Engineer: The starting design is an antibody Fv against a helix-turn-helix domain-containing protein from Cellulomonas.

The target sequence is: MNHYASPAGGDKSPQPLISGLEPLLSIETLAEYVGVPVVTIYRWRTEGKGPCATRIGRHLKFALSDVQAWLGTVREAAPGVERAGE

The starting heavy and light chains are: VH: EVQLVESGPALVKPTQTLTLTCSFSGFSLSAARVILSWIRQPPGKALEWLALISSRGSFEYITYSSSLKTRLTISKDTSKSQVVLTMTNMDPVDTATYYCARELSIPDTESSYFDLWGRGTLVTVSS VL: QPVLTQPPSASGTPGQRVTISCSGSSSNIGRYLVSWYQQVPGTAPKLLIYGDDERHSGVPDRFSGSKSATSASLAISGLQSEDEADYYCAAGDSSLDDDEVFGGGTKLTVL

A model of the two together, with the target as the first chain:
Amino acid sequence: MNHYASPAGGDKSPQPLISGLEPLLSIETLAEYVGVPVVTIYRWRTEGKGPCATRIGRHLKFALSDVQAWLGTVREAAPGVERAGE
Amino acid sequence: EVQLVESGPALVKPTQTLTLTCSFSGFSLSAARVILSWIRQPPGKALEWLALISSRGSFEYITYSSSLKTRLTISKDTSKSQVVLTMTNMDPVDTATYYCARELSIPDTESSYFDLWGRGTLVTVSS
Amino acid sequence: QPVLTQPPSASGTPGQRVTISCSGSSSNIGRYLVSWYQQVPGTAPKLLIYGDDERHSGVPDRFSGSKSATSASLAISGLQSEDEADYYCAAGDSSLDDDEVFGGGTKLTVL
């Protein structure tokens, strides 16, 4: 049986690991997050879709803020909200 | 006109350090999707990629062949349009023609291709 | 041994169609786009095909590239004597920290 000690009084609460520097996701990590194959993300980009990327050498890296901005563009409004421009 | 020219010693003794220079003109390393790579070819054998450098503004990105990375250093000479490759501890098996090549990233992908090659320079490693 | 496998030789007569295969794996051809290079003996390689099937500027349309799963193919139709050269495929490889890898090369002889 594992012993568990309560972190009383001398333990720090969990802190954000972000120190003001935004994480850059690999395309593999982005693919895992959104639940699609890597090749689907490449296809989105050739169609002018998907999150913006930063090219580092041969690699595409994705800033978390760009992923979040993109998610906003594919977000559907809450149920019962009238759509603009039909 | 776009050009790439390799220069360096034709003969190197085992254990010595090889220094090769690629002089390029007609394009900028800071241009979008442009990469400069070194590739070698032992006589009668296949091509082997060695290292790349890309540069945007003051940011440089460098990678090395997984099998040779402890022996390789690539740098840009900021005073010239030149890229320098250094390879330590040369051995007779490193005898090859060494090429510098312009590499272009394919838009929207993580793939690339070598659209322009220098003539290559033969380096013989012999005692 | 090269990461990408090509037949060491191929041959054809003028006017024929020849194909050169390039066999890889899910970490290379299955993940990255393929390029093809022609090397005339004593000269530097020249780009023929990039992006699996896109011809480089100035390459005749009798050269074509294709890919299926983890294998790529270069086809040369209307074979000409000047096509006698070594041919190399290339792709990235994620198992090698995205190194670019080349096939072992195919020596094409025009009979």

How does the design sit on the target?

Analyst: All structures and binding changes here come from computation, with no laboratory measurement. Numbering is sequential along each chain.

Heavy CDR-H3 reaches target Y42 and R45 in a helix and target R55 in a strand. Heavy E103 forms a salt bridge with target R58, a loop residue that also lies against heavy I35, W49 and L52. Heavy F59 and Y61 cover target I56, while light R31 pairs with target E28 and light D98 meets target R58 and H59.

Engineer: Is heavy L52K + light E100K expected to enhance affinity or reduce it?

Analyst: It is expected to reduce it sharply, so the starting design remains the baseline. Heavy L52 in CDR-H2 rests against target R58, and light E100 in CDR-L3 grazes the same arginine. Lysines there plausibly repel it, but the variant has no reliable pose, and neither replacement can be blamed alone.

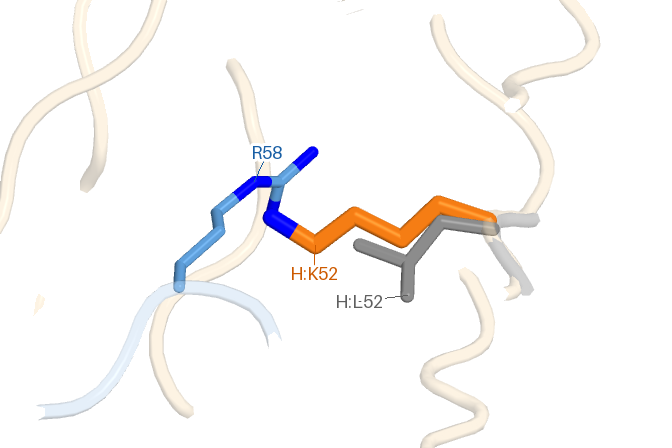
Heavy L52K is laid onto the earlier pose near target R58, with the old side chain gray, the new one orange and the target residue blue. Dashes in these pictures mark polar contacts in a single prediction; the discussion ignores those that don't recur across predictions.

Engineer: Suppose someone swaps in heavy S54T + T109L. Would that be an upgrade for binding?

Analyst: Yes, a predicted upgrade, and both enter the baseline. In CDR-H3, heavy L109 keeps the backbone hydrogen bond to target R55 and adds packing against target Y42, although heavy I106 loses its own backbone bond to that arginine. Heavy position 54 in CDR-H2 only brushes target G57 before and after. Leucine reaching an aromatic ring is a plausible source of the gain, but the trial does not separate the replacements.

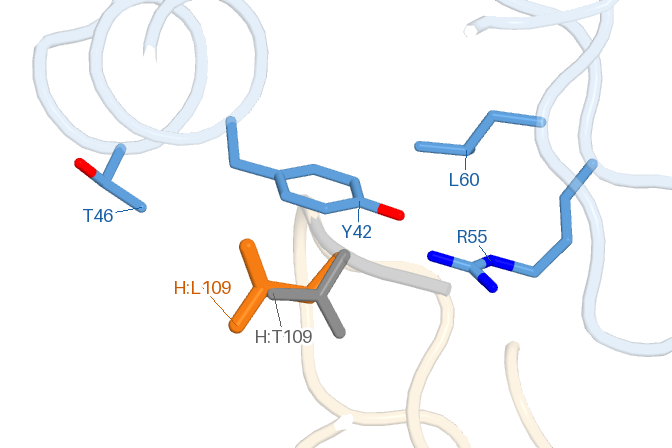
Heavy T109L is shown with target Y42, T46, R55 and L60.

Engineer: Does light R31V reduce the binder's affinity for the target?

Analyst: No, predicted affinity seems steady, and the baseline stays. This CDR-L1 arginine forms a salt bridge with target E28 and a hydrogen bond with target Y42, whereas valine hardly reaches the surface. Heavy E110 also ends up near the like charge of target E28. Heavy I106 regains its backbone bond to target R55, but the contacts do not fully explain why the losses cost so little.

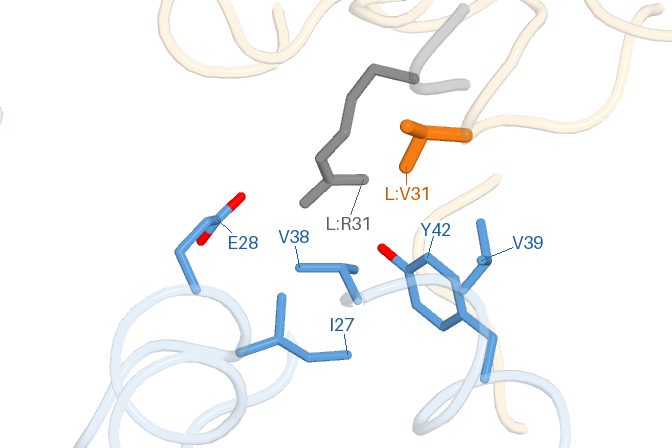
Light R31V is shown with target E28, V38, V39 and Y42.

Engineer: Is heavy D108N expected to be affinity-enhancing or affinity-reducing?

Analyst: It is expected to be enhancing, and it joins the baseline. At this CDR-H3 position, asparagine keeps the backbone hydrogen bond to target R45 and the packing against target R45 and T46, while giving up the salt bridge. The contacts offer no clear reason for a gain. Perhaps a neutral amide is cheaper to withdraw from water than a carboxylate.

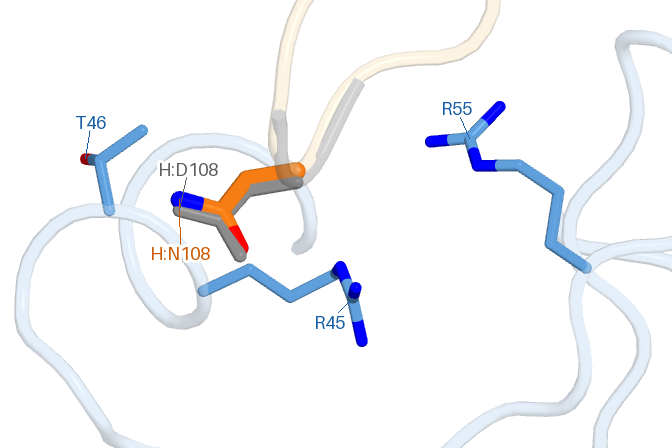
Heavy D108N is shown with target R45, T46 and R55.

Engineer: Would swapping in heavy E103G be an upgrade?

Analyst: No, a predicted downgrade, so the glutamate stays. Glycine removes the salt bridge from CDR-H3 to target R58 and makes no lasting contact. Nearby packing shifts too, with heavy I35 meeting that arginine as heavy W49 leaves it. The rearrangement apparently cannot make up for a missing charge partner.

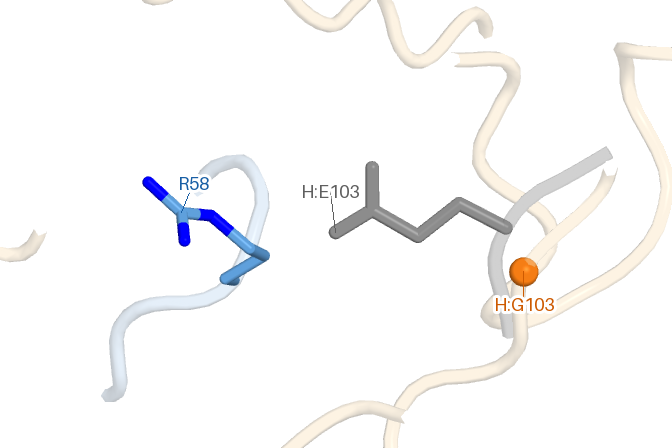
Heavy E103G is shown with target R58.

Engineer: Does heavy A32S reduce affinity?

Analyst: No, computed affinity holds about level, and the baseline keeps alanine. Neither side chain at this CDR-H1 position makes sustained contact with the target, so the added hydroxyl probably has nothing to engage.

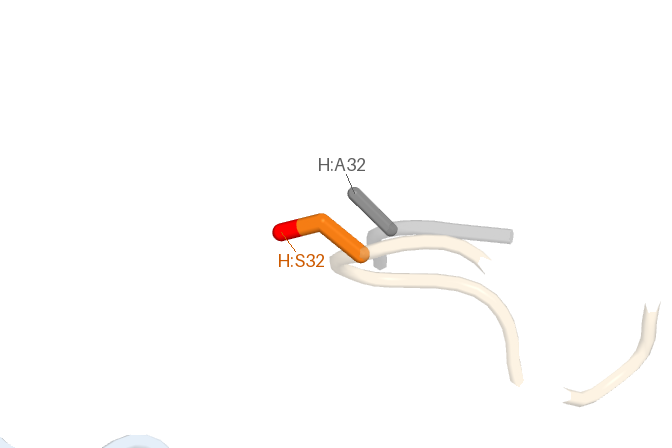
Heavy A32S is shown with no target residue close enough to draw.

Engineer: Should heavy F59M be expected to enhance binding or reduce it?

Analyst: It is expected to do neither, and it is not carried forward. Methionine lies against target I56 just as the CDR-H2 phenylalanine does, suggesting that either nonpolar side chain can cover this strand residue. A salt bridge appears between light E100 and target R58 without any evident benefit.

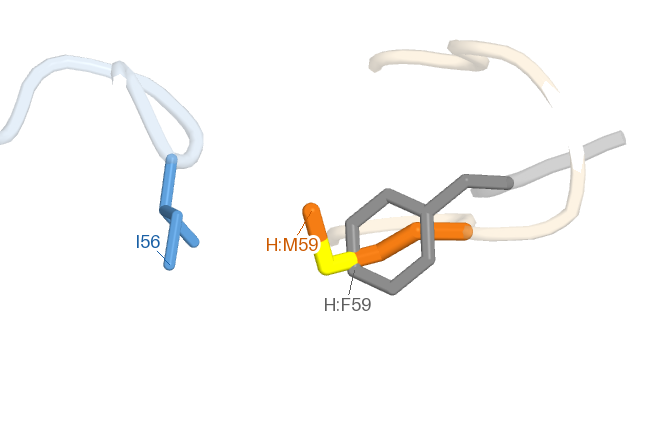
Heavy F59M is shown with target I56.

Engineer: Suppose heavy S105V goes in. Is that an upgrade?

Analyst: Yes, binding is predicted to improve, and this becomes the baseline. The CDR-H3 serine packs against target R55, while valine contacts both target R55 and R58. Heavy R33 also settles against target R55, although heavy W49 and L52 lose their packing with target R58, and heavy E110 with target I27. Arginine has a hydrocarbon stem beneath its charged tip, and a small nonpolar branch may suit those stems better than a hydroxyl does.

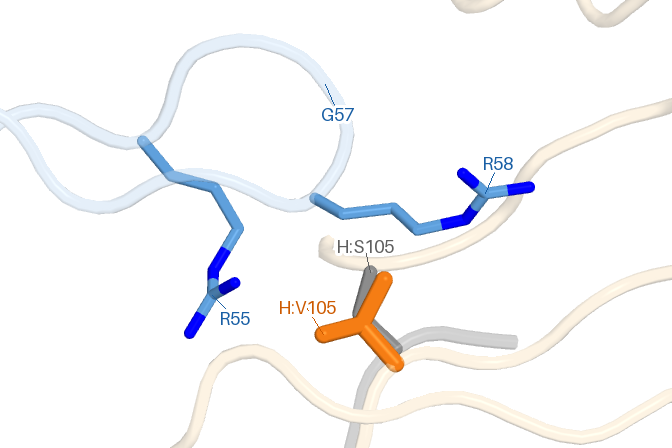
Heavy S105V is shown with target R55, G57 and R58.

Engineer: Does heavy I106F + L109V reduce affinity?

Analyst: Yes, modelled affinity decreases, and neither CDR-H3 replacement is kept. Heavy I106 only skims target R55, whereas heavy F106 makes a backbone hydrogen bond to it. Heavy V109 retains the contacts with target Y42 and R55, and heavy P107 adds backbone bonds to target R45 and R55. These contacts do not account for the decline. Shorter valine may cover the tyrosine less well, or phenylalanine may strain the loop, but their effects cannot be separated.

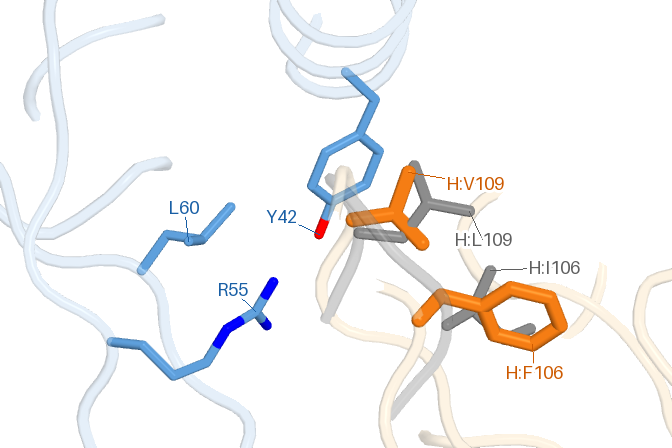
Heavy I106F + L109V is shown with target Y42, R55 and L60.

Engineer: On the current baseline, is heavy F59M expected to be enhancing or reducing?

Analyst: Again it is expected to be neither, so phenylalanine stays. Both side chains rest on target I56, and the tolerance in CDR-H2 persists with heavy V105 in place.

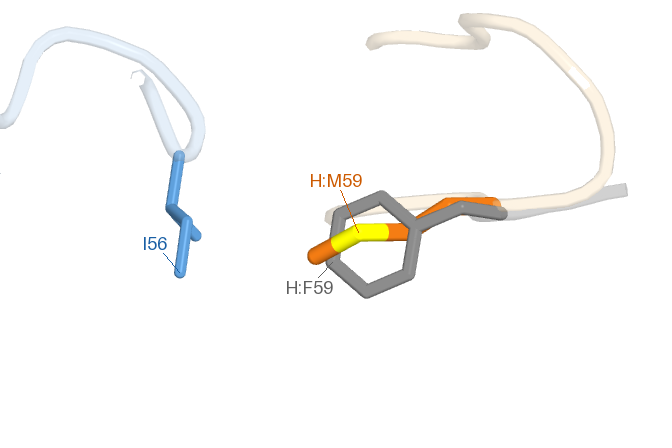
Heavy F59M is shown beside target I56.

Engineer: Would heavy R33G be an upgrade for binding?

Analyst: No, the prediction is more of a wash, and the baseline is unchanged. The CDR-H1 arginine leans against target R55, and glycine gives up that contact. Packing between two positively charged side chains may bring little net benefit here.

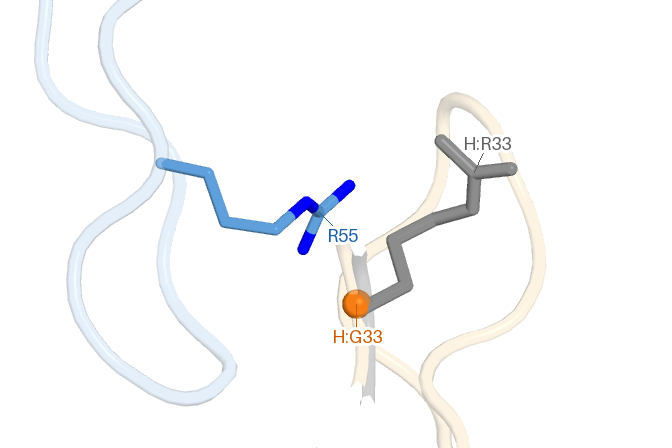
Heavy R33G is shown with target R55.

Engineer: Does heavy A32S lower affinity on this baseline?

Analyst: No, predicted affinity again seems steady, and alanine remains. The position still has no stable contact with the target as either residue, which fits its indifference to this small change.

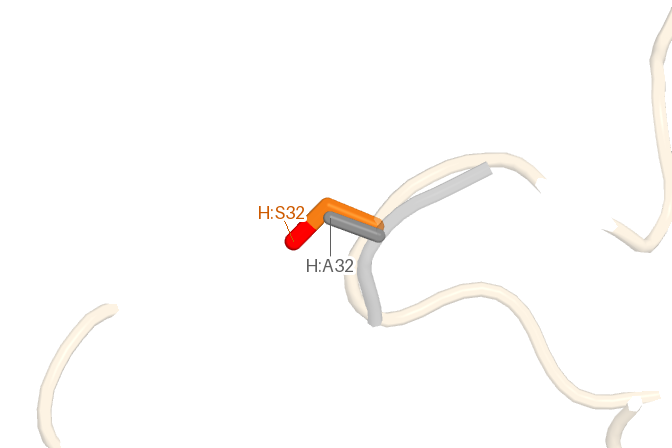
Heavy A32S is shown with the old binder laid onto the new pose and no target residue close enough to draw.

Engineer: Is heavy S112D expected to enhance affinity or reduce it?

Analyst: It is expected to reduce it greatly, so serine is retained. In the baseline, this CDR-H3 serine forms a hydrogen bond with target R58. Aspartate might look like a natural partner for arginine, yet the variant cannot be placed with confidence. Heavy E103 already pairs with that arginine, so another carboxylate may crowd the site or repel the glutamate.

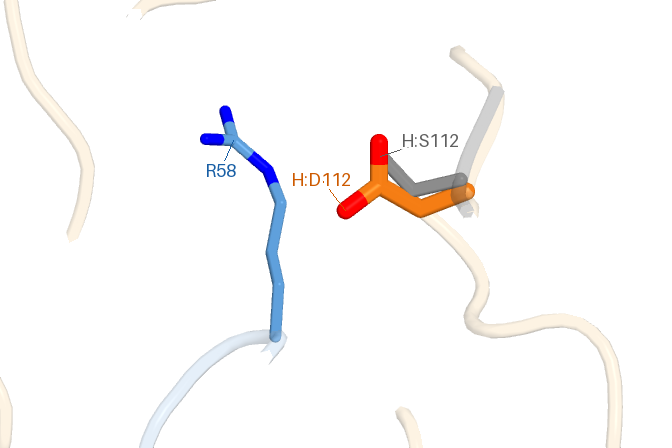
Heavy S112D is laid onto the earlier pose beside target R58.

Engineer: Suppose someone swaps in heavy L104V. Is binding upgraded?

Analyst: No, it is computed to be about the same, and leucine stays. Although it belongs to CDR-H3, this position makes no consistent target contact with either side chain. Heavy S112 loses its hydrogen bond to target R58, which suggests that the harm from heavy S112D involves more than losing that bond.

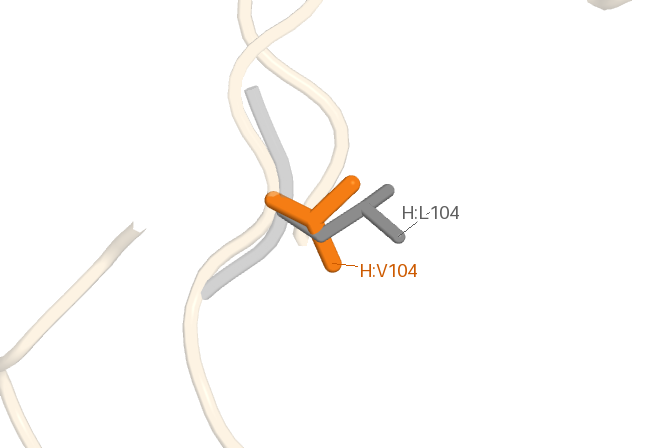
Heavy L104V is shown with no target residue near enough to draw.

Engineer: Does heavy I106L + light D98Y reduce affinity?

Analyst: No, modelled affinity seems steady, and neither is adopted. Heavy position 106 stays at the fringe of target R55. In CDR-L3, light Y98 keeps the backbone bond to target R58 and the packing against target H59, but loses aspartate's hydrogen bond to that histidine. Heavy V105 also slips off target R55. A backbone bond can survive a very different side chain, which may help explain the tolerance, though the replacements could also offset each other.

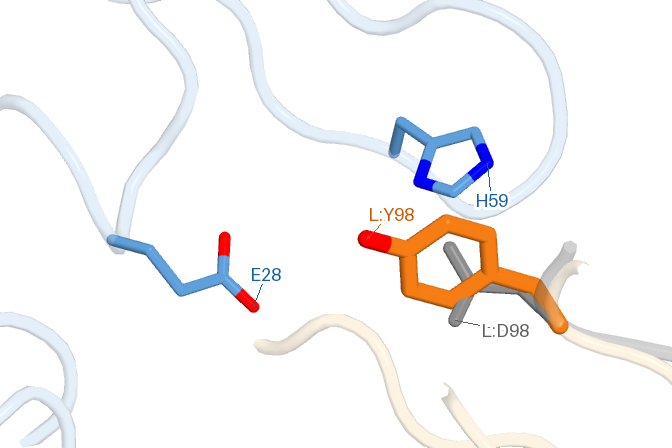
Light D98Y is shown with target E28 and H59.

Engineer: Is heavy E110D expected to be affinity-enhancing or affinity-reducing?

Analyst: It is expected to be strongly reducing, so the baseline keeps glutamate. This CDR-H3 residue forms hydrogen bonds with target Y42 and the backbone of target L60, and packs against both as well as target R58 and H59. Aspartate still engages target Y42 and touches target L60, but loses the backbone bond and the other packing. With the same charge and one less methylene, it probably falls short of bridging the target's helix and strand.

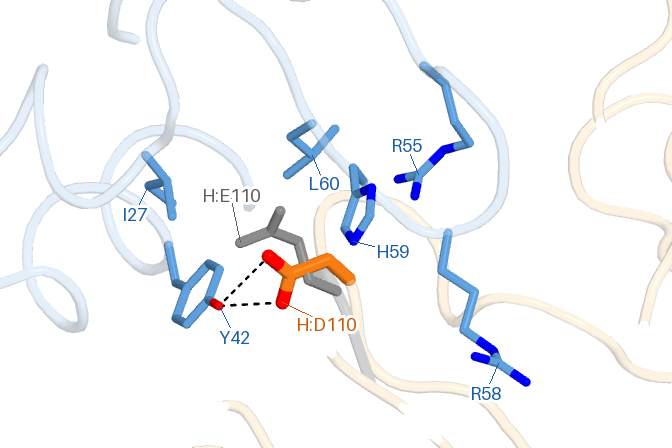
Heavy E110D is shown with target Y42, R58, H59 and L60.

Engineer: Would light D97S be an upgrade?

Analyst: No, it is predicted to be a wash, and the baseline stands. The CDR-L3 aspartate has no persistent target contact, and serine merely brushes target H59. Heavy V105 loses its packing against target R55 at no apparent cost. The charge at this peripheral position seems to matter little.

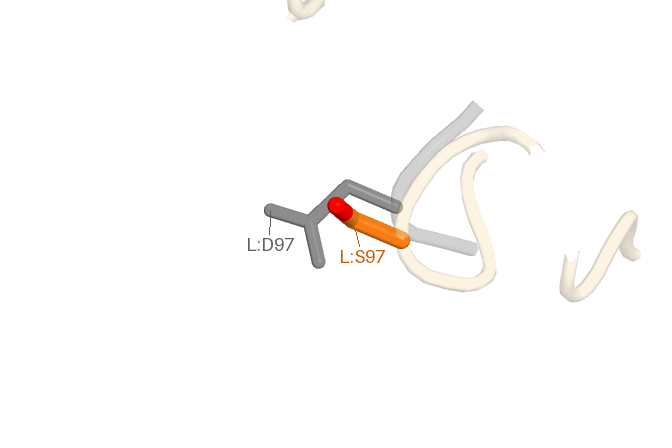
Light D97S is shown with no target residue close enough to draw.

Engineer: Which design comes out best overall?

Analyst: The one carrying heavy S54T + S105V + D108N + T109L, with the light chain unchanged. Its predicted binding is far better than that of the start, and confidence in its modelled interface is moderate.

Its sequences are: VH: EVQLVESGPALVKPTQTLTLTCSFSGFSLSAARVILSWIRQPPGKALEWLALITSRGSFEYITYSSSLKTRLTISKDTSKSQVVLTMTNMDPVDTATYYCARELVIPNLESSYFDLWGRGTLVTVSS VL: QPVLTQPPSASGTPGQRVTISCSGSSSNIGRYLVSWYQQVPGTAPKLLIYGDDERHSGVPDRFSGSKSATSASLAISGLQSEDEADYYCAAGDSSLDDDEVFGGGTKLTVL

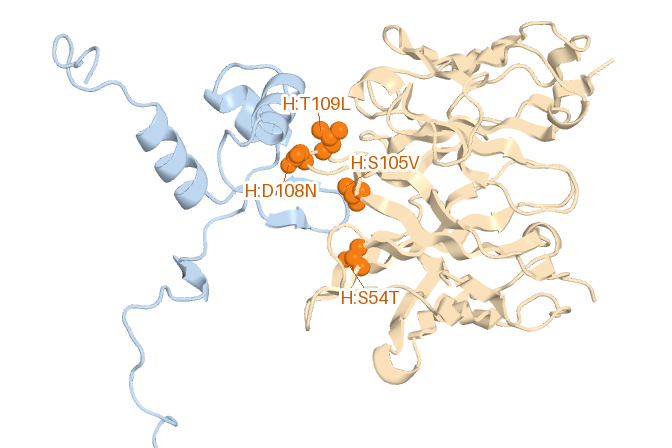
The whole final complex is shown with the target pale blue, the binder pale orange and the side chains that differ from the start as orange spheres.

Engineer: What does this target want from a binder?

Analyst: The predictions favor an interface carried by heavy CDR-H3, with heavy E103 countering the charge of target R58 and heavy E110 reaching from target Y42 to the backbone of target L60. Around these they favor a small nonpolar valine at heavy 105 against the target's arginines, and a neutral asparagine at heavy 108 beside target R45 and T46. Leucine at heavy 109 appears to suit target Y42, though that evidence comes only from paired replacements. Target I56 accepts phenylalanine or methionine at heavy 59, and the arginines at heavy 33 and light 31 each seem dispensable.

The predictions argue against shortening heavy E110, stripping the side chain from heavy E103, placing lysines together at heavy 52 and light 100, or putting aspartate at heavy 112. Around target R58, they favor keeping the existing glutamates at full reach and adding compact nonpolar packing beside them.